The target was the thioredoxin-like (seleno)protein SaoT from Mobilibacterium timonense; the sequence used may be one domain of it.

Target sequence: MKHPSIEFITACACCVTYAEMVKEMAGDFPEVETRVYVAGEDMDYIPKYGAVTESTMIINESEVVKEFSKSGIREAFRHAIETA

Starting minibinder, the first current lead: SSKTAEEMREEADRLIDDRLRRGADPAKVLAHIGYAAEQDGLSEEEALRVLARARERLRGLVTEESFVRANREAGIPLSEEEVRRLWRVAEELA

A model of the two together, with the target as the first chain:
């Protein structure tokens, strides 16, 4: 069984709220490996994903999401589990 | 997915302002901006002008050596020679 993952790269100040939601929801989905980055500070994502200028969520290291809502983030966690 | 040079420049300016306010390492910020400009479909000249402006904005906070270090530590797929060339061209464009 593959390990489900959610990675969130925070580019702008307006997306800080969504990054917080991702961190909170990680507690609700402990089987999902979750990481939040801040672009230009935490650059570990660059070898995998390149540099980004807009906030980006990556599901299972492949599916890219660039529009966010609380319900959409919850569905991303469920989707990560279902498709891992 | 392509941005105009003006849009990329505006985004770089905002990133610099925000990240410096947060106490981020200016050399890492510059390395990020340079690589982002290369990836976004700008012409080579346009990408270099974005880098040159960002470098000028960060005057006194980034050196050639700290820029080289930041690129290497970030895993950016450029050789040291390529990174130093980018720095020198950006300096010339300033």
């Amino acid at each position: 069984m593959k390990h489900p993952s959610i990675e969130f790269i925070t580019a702008c100040a307006c997306c800080v709220t969504y990054a917080e939601m991702v961190k909170e929801m990680a507690g609700d989905f402990p089987e999902v490996e979750t990481r939040v980055y801040v672009a230009g500070e935490d650059m570990d994502y660059i070898p995998k994903y390149g540099a980004v200028t807009e906030s980006t969520m990556i599901i299972n290291e492949s599916e890219v999401v660039k529009e966010f809502s609380k319900s959409g983030i919850r569905e991303a966690f469920r989707h990560a589990i279902e498709t891992a | 997915s392509s941005k105009t040079a003006e849009e990329m420049r505006e985004e770089a300016d905002r990133l610099i302002d925000d990240r410096l306010r947060r106490g981020a390492d200016p050399a890492k910020v510059l390395a990020h901006i340079g690589y982002a400009a290369e990836q976004d479909g700008l012409s080579e000249e346009e990408a270099l002008r974005v880098l040159a402006r960002a470098r000028e904005r960060l005057r006194g906070l980034v050196t050639e050596e700290s820029f080289v270090r930041a690129n290497r530590e970030a895993g950016i797929p450029l050789s040291e020679e390529e990174v130093r060339r980018l720095w020198r061209v950006a300096e010339e464009l300033a």

Outcomes here rest on predicted interface scores, not measured affinities, and the structures are computed models too.

## Step 1: A74R

A74 sat in the binder's fourth helix, where its small methyl group packed against M43 of the target. The mutation put a long, positively charged side chain in its place.

Predicted affinity fell sharply, so the starting design remained the current lead. The model did not place R74 with confidence, so its new contacts are unknown. A likely reason is size: arginine probably needed more room than the alanine had occupied beside M43.

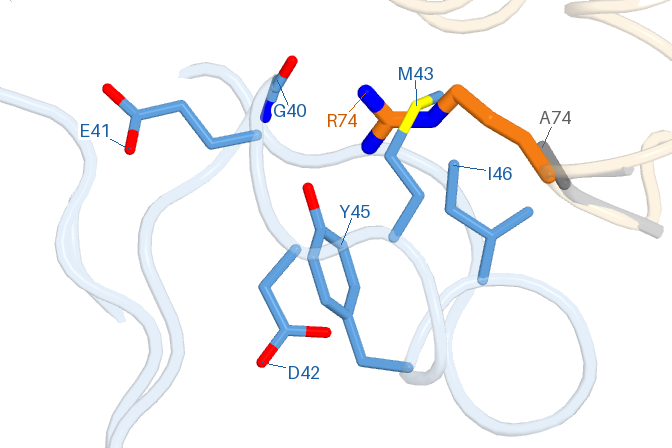
A74R laid onto the earlier design's pose, with the old side chain in gray, the new one in orange and target residues G40, E41, D42, M43, Y45 and I46 in blue. Throughout, dashed lines are the polar contacts of just the one model drawn; the text follows the consensus of the predictions, so the two can differ.

## Step 2: R22I

R22, in the binder's first helix, packed on the target's E41 and formed a salt bridge with it. Isoleucine is greasy and branched, and carries no charge.

By the score, the variant was far inferior to the current lead, which stayed unchanged. I22 had no reliable modelled position. The loss probably reflects chemistry that isoleucine cannot supply: a positive charge to pair with the acidic E41.

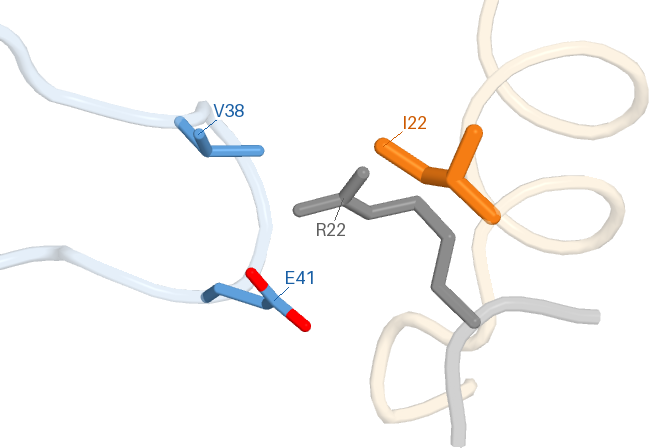
R22I beside target residues V38 and E41.

## Step 3: R19Y

R19 lay one helical turn before R22. Its side chain hydrogen-bonded to the target backbone at T10, A11 and A39, and also packed on V38 and E41. The mutation exchanged this long, charged chain for an aromatic ring with a single hydroxyl.

The change was predicted to destabilize the complex, and the current lead was kept. The placement of Y19 was uncertain. Tyrosine can form hydrogen bonds, but it probably could not replace arginine's several polar groups at once.

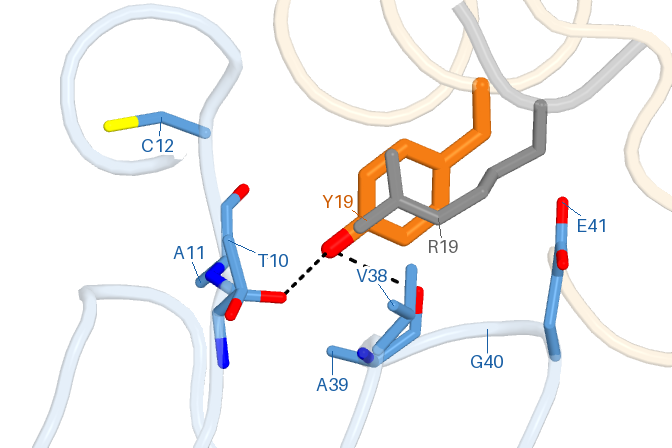
R19Y beside target residues T10, A11, C12, V38, A39, G40 and E41.

## Step 4: R19H

The same arginine, with the same backbone hydrogen bonds and packing, was next replaced by histidine, which is shorter and often uncharged at neutral pH.

Predicted affinity decreased by a large margin, and R19 was retained. H19, too, lacked a dependable pose. The shorter side chain, with fewer hydrogen-bonding groups, was probably a poor substitute for arginine.

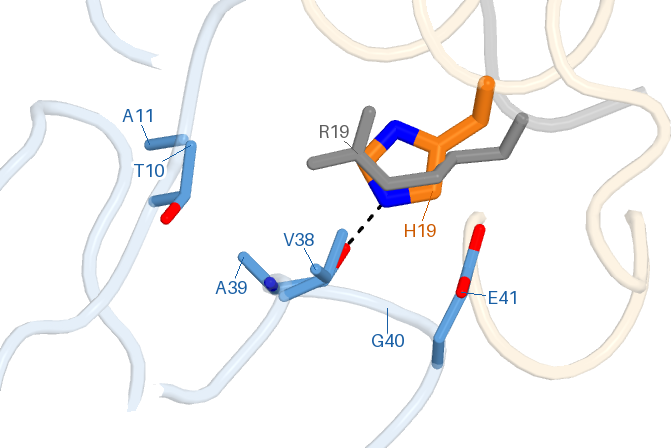
R19H beside target residues T10, A11, V38, A39, G40 and E41.

## Step 5: E38L + D40H + E92R

Three mutations were made together. E38, near the end of the second helix, and E92, in the fifth helix, had no steady contact with the target. D40, in the loop after the second helix, only grazed T53.

The combination was superior by the score and became the current lead. H40 now packed on the target's T53, while L38 and R92 still made no steady contact. Elsewhere, L15 gained packing on C12, D18 on A13 and V29 on G40. In exchange, K3 lost its hydrogen bond to T53, and H32 lost its packing on G40 and its hydrogen bond to Y45. All three mutations removed a negative charge, which may have suited a target rich in acidic residues, but their separate effects cannot be told apart.

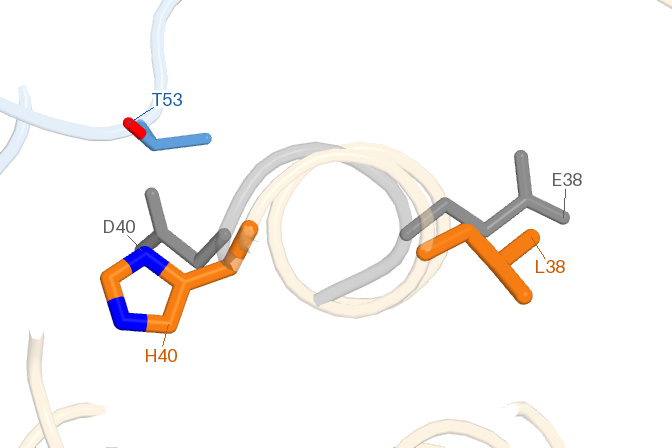
E38L and D40H, with the old binder laid onto the new pose, beside target residue T53.

## Step 6: E11D + K28N + A36I

In the current lead, E11 of the first helix packed on the target's C12, and K28 of the second helix packed on M43. A36, also in the second helix, came only marginally near V52 and T53. The mutations shortened the acid at 11, replaced a long charged chain with a short neutral one at 28, and added bulk at 36.

This set was predicted to destabilize the complex strongly, and none of it was carried forward. None of the three new side chains was placed confidently. Asparagine may have been too short to cover M43 as lysine did, but the step does not show which mutation did the harm.

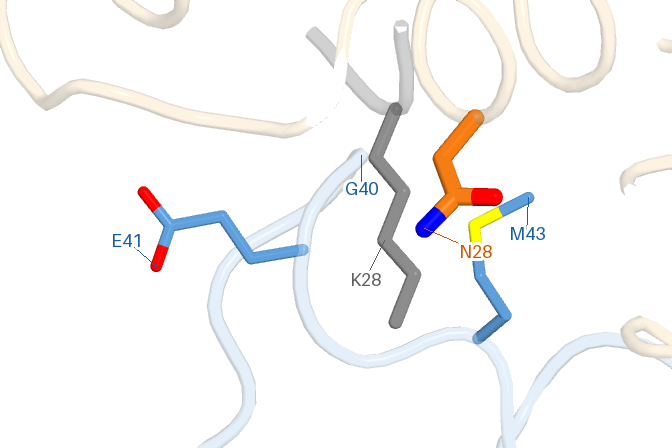
K28N beside target residues G40, E41 and M43.

## Step 7: L15M + L20M + T63S

L15, in the first helix, packed on the target's C12. L20, in the same helix, and T63, in a loop, had no steady target contact. All three replacements were conservative: two leucines became the more flexible methionine, and a threonine lost a methyl group.

Predicted affinity rose, and all three mutations entered the current lead. M15 only brushed A11 and A39, while M20 and S63 remained without steady contacts. K3 now packed on T53, and H32 regained its packing on G40 and its hydrogen bond to Y45. D18 and V29 lost their contacts with A13 and G40. The contacts do not reveal which mutation helped.

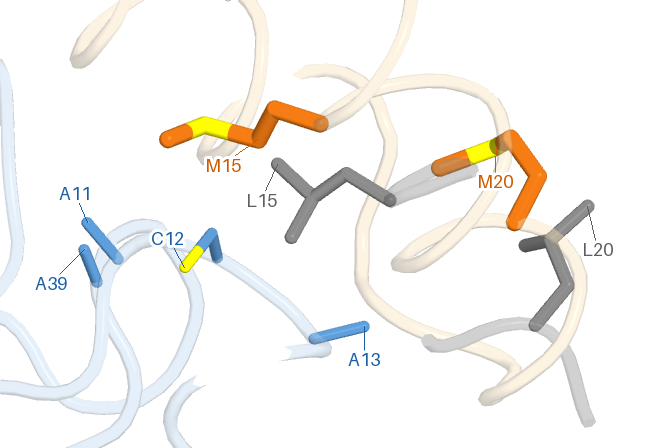
L15M and L20M beside target residues A11, C12, A13 and A39.

## Step 8: S2P

S2 was in the loop leading into the first helix and had no steady contact with the target. Proline is more rigid and lacks the serine hydroxyl.

Predicted affinity was essentially unchanged, and S2 was kept. P2 made no steady contact either. Nearby, the K3 side chain gained a hydrogen bond to the backbone of T53, and Q39 gained packing on A51. These additions brought no predicted benefit, and the contacts do not explain why.

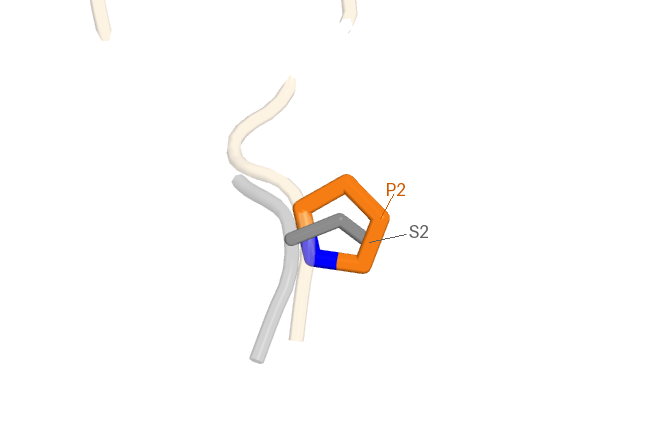
S2P in the binder's opening loop, with no target residue close enough to be drawn.

## Step 9: Q39T

Q39, in the loop after the second helix, packed on the target's G50, and its side chain hydrogen-bonded to the backbone of A51. Threonine is shorter and branched.

The mutation was superior by the score, and T39 joined the current lead. T39 itself had no steady target contact. Around it, K3 gained hydrogen bonds to T53, including one to its backbone, while H40 packed on V52 but gave up a hydrogen bond to the backbone of A51. Glutamine's direct contacts were evidently dispensable in the model, though the source of the gain is unclear.

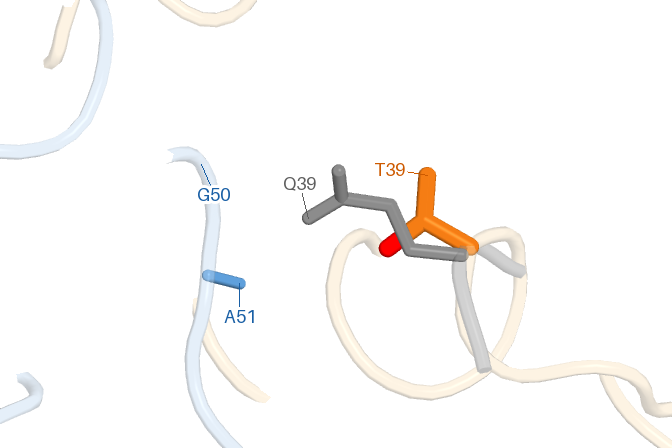
Q39T beside target residues G50 and A51.

## Step 10: I76F

I76 was a loop residue just beyond the fourth helix, where it packed on the target's I46, one greasy side chain against another. Phenylalanine kept the hydrophobic character but brought a larger, flat ring.

Predicted affinity dropped steeply, so I76 was retained. F76 could not be placed with confidence. The ring was probably too large for the space that isoleucine had filled.

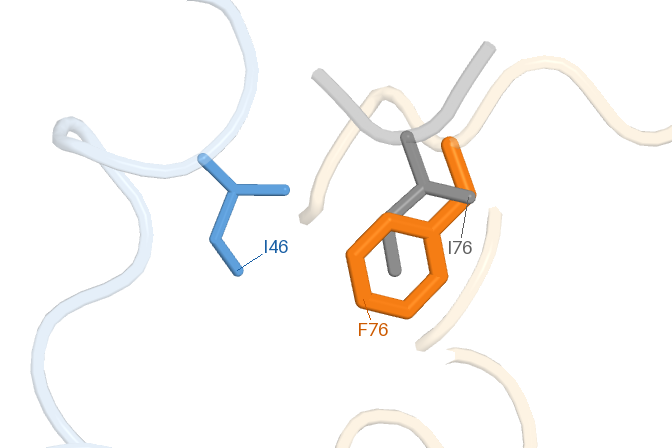
I76F beside target residue I46.

## Step 11: K3S

K3, in the opening loop, packed on T53 of the target and hydrogen-bonded to both its side chain and its backbone. Serine kept a polar group but lost the length and the charge.

The score barely distinguished the variant from the current lead, which was left as it was. S3 made no steady contact with the target. The lysine's modelled contacts therefore seem to have contributed little, perhaps because a long, flexible chain pays a cost for being held in place.

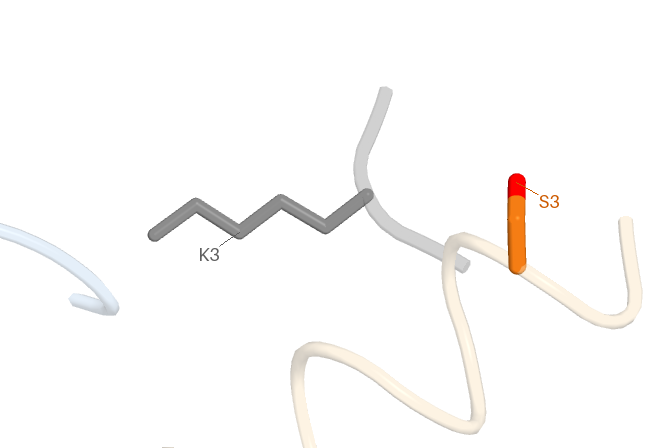
K3S, with the old binder laid onto the new pose and no target residue close enough to be drawn.

## Step 12: Y35D

Y35, in the middle of the second helix, packed its aromatic ring on the target's I46 and A51. Aspartate is small and negatively charged.

This mutation was predicted to destabilize the complex severely, and Y35 stayed. D35 still packed on A51 and hydrogen-bonded to its backbone, but contact with I46 was gone. K3 also lost its hydrogen bonds to T53, and H32 its packing on V52, while M15 gained packing on A39. A short, charged group probably could not replace a broad ring against hydrophobic I46.

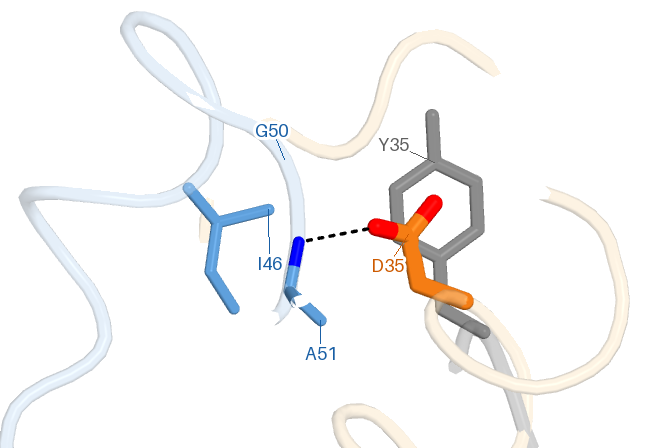
Y35D beside target residues I46, G50 and A51.

## Step 13: K3L

At K3, which packed on and hydrogen-bonded to T53, leucine was tried next. It offered a greasy surface without charge or hydrogen bonds.

Predicted affinity neither rose nor fell appreciably, and lysine was kept. L3 still packed on T53. Packing by leucine may have offset the lost hydrogen bonds, although the position also tolerated serine, which made no steady contact.

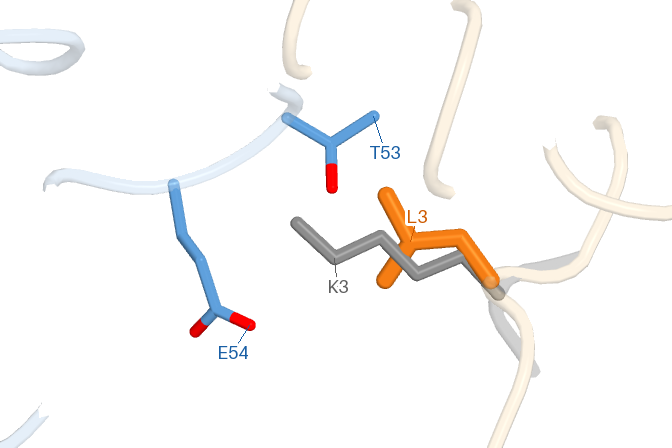
K3L beside target residues T53 and E54.

## Step 14: I76A

I76, packed on the target's I46, was this time cut back to alanine, which is still nonpolar but much smaller.

The variant was inferior by a wide margin, and I76 remained in place. A76 hardly reached I46, and H40 lost its packing on V52. The lost hydrophobic bulk is the likely cause.

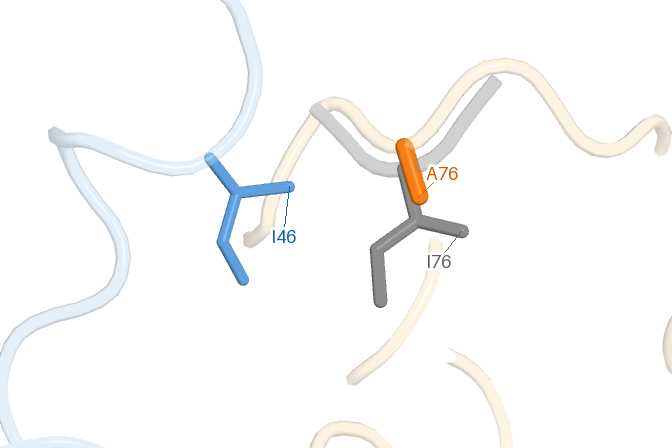
I76A beside target residue I46.

## Step 15: K3R + R19I + A24R

K3 packed on and hydrogen-bonded to T53. R19 held the backbone of T10, A11 and A39 and packed on V38 and E41. A24, in the loop after the first helix, packed on E41. The mutations gave position 3 a different positive side chain, made position 19 greasy, and added length and charge at position 24.

Predicted affinity decreased greatly, and the current lead stood. R3 kept a hydrogen bond and packing with T53 and added a salt bridge to E54, but it lay close to the like-charged K66. I19 had no steady contact, and R24 packed on V38 instead of E41. E11 gained packing on T53, K28 gained packing on G40, and D25 formed a backbone-to-backbone hydrogen bond with G40. Among the losses were the R22 salt bridge to E41, H32's packing on G40 and H40's packing on V52. Removing R19's polar contacts is a plausible cause, but the three mutations were not separated.

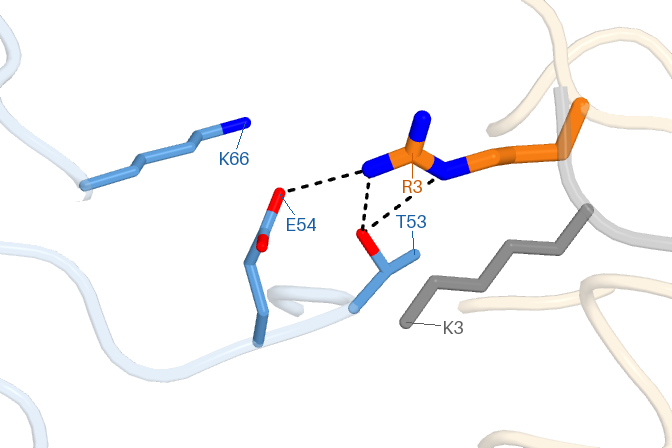
K3R beside target residues T53, E54 and K66.

## Step 16: E11I

In the current lead, E11 of the first helix only skimmed T53. Isoleucine replaced its acidic group with a branched hydrophobic one.

The mutation was predicted to stabilize the complex, and I11 was adopted. It packed on T53, and H32 gained a hydrogen bond to the backbone of V52. K3 lost its hydrogen bonds to T53, and H40 its packing on V52. Isoleucine probably suited the methyl-bearing surface of T53 better than a charged acid did.

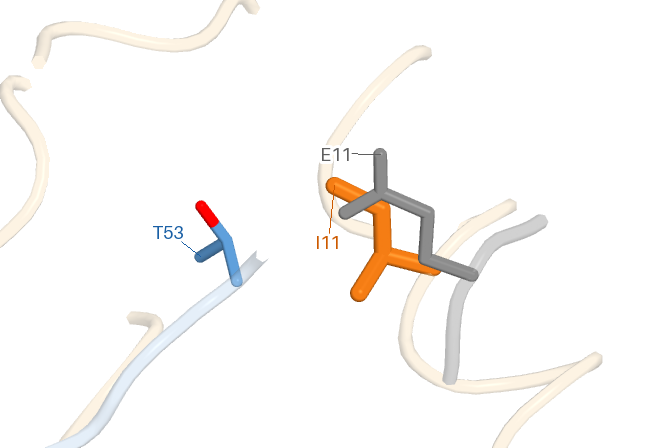
E11I beside target residue T53.

## Resulting design

The lead after E11I was the best design overall, and its predicted affinity was far above that of the starting design. It carried E11I + L15M + L20M + E38L + Q39T + D40H + T63S + E92R.

Best design: SSKTAEEMREIADRMIDDRMRRGADPAKVLAHIGYAALTHGLSEEEALRVLARARERLRGLVSEESFVRANREAGIPLSEEEVRRLWRVAERLA

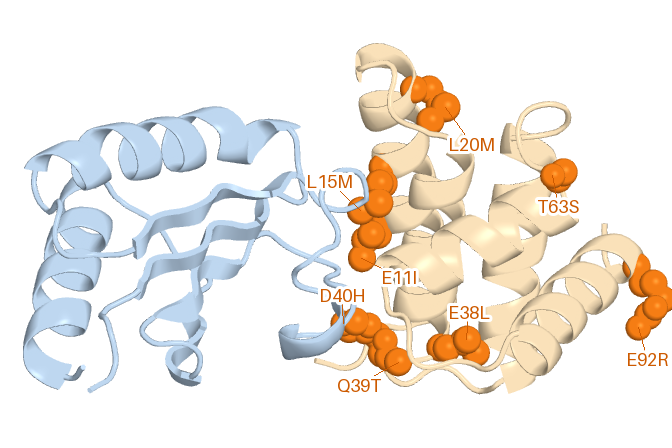
The whole final complex, with the target in pale blue, the binder in pale orange and the side chains that differ from the start shown as orange spheres.

## What this target wants from a binder

The predictions favor arginine at binder positions 19 and 22. R19 reaches the target backbone at T10, A11 and A39, and tyrosine and histidine both scored worse there. Isoleucine also failed, though alongside other mutations. R22 pairs with the acidic E41, and a neutral replacement was strongly disfavored.

Around I46 and A51, they favor hydrophobic side chains of the right size. Position 35 suits a tyrosine rather than a small acid. Position 76 suits isoleucine, since both a larger ring and a smaller methyl group scored far worse. Near M43, position 74 should stay small; K28 also packs there, but its replacement was tested only in a group.

Near T53, isoleucine at position 11 was favored over glutamate. Position 3 is permissive: serine and leucine matched lysine. Threonine was preferred to glutamine at position 39 despite making no steady contact, so more contacts did not always mean a better score. H40 arrived with two other mutations, so its own value remains uncertain. H32 makes many contacts in the final model but was never varied.

The main things to avoid are losing the arginines at 19 and 22, crowding M43 from position 74, and changing the size of the side chain facing I46 from position 76.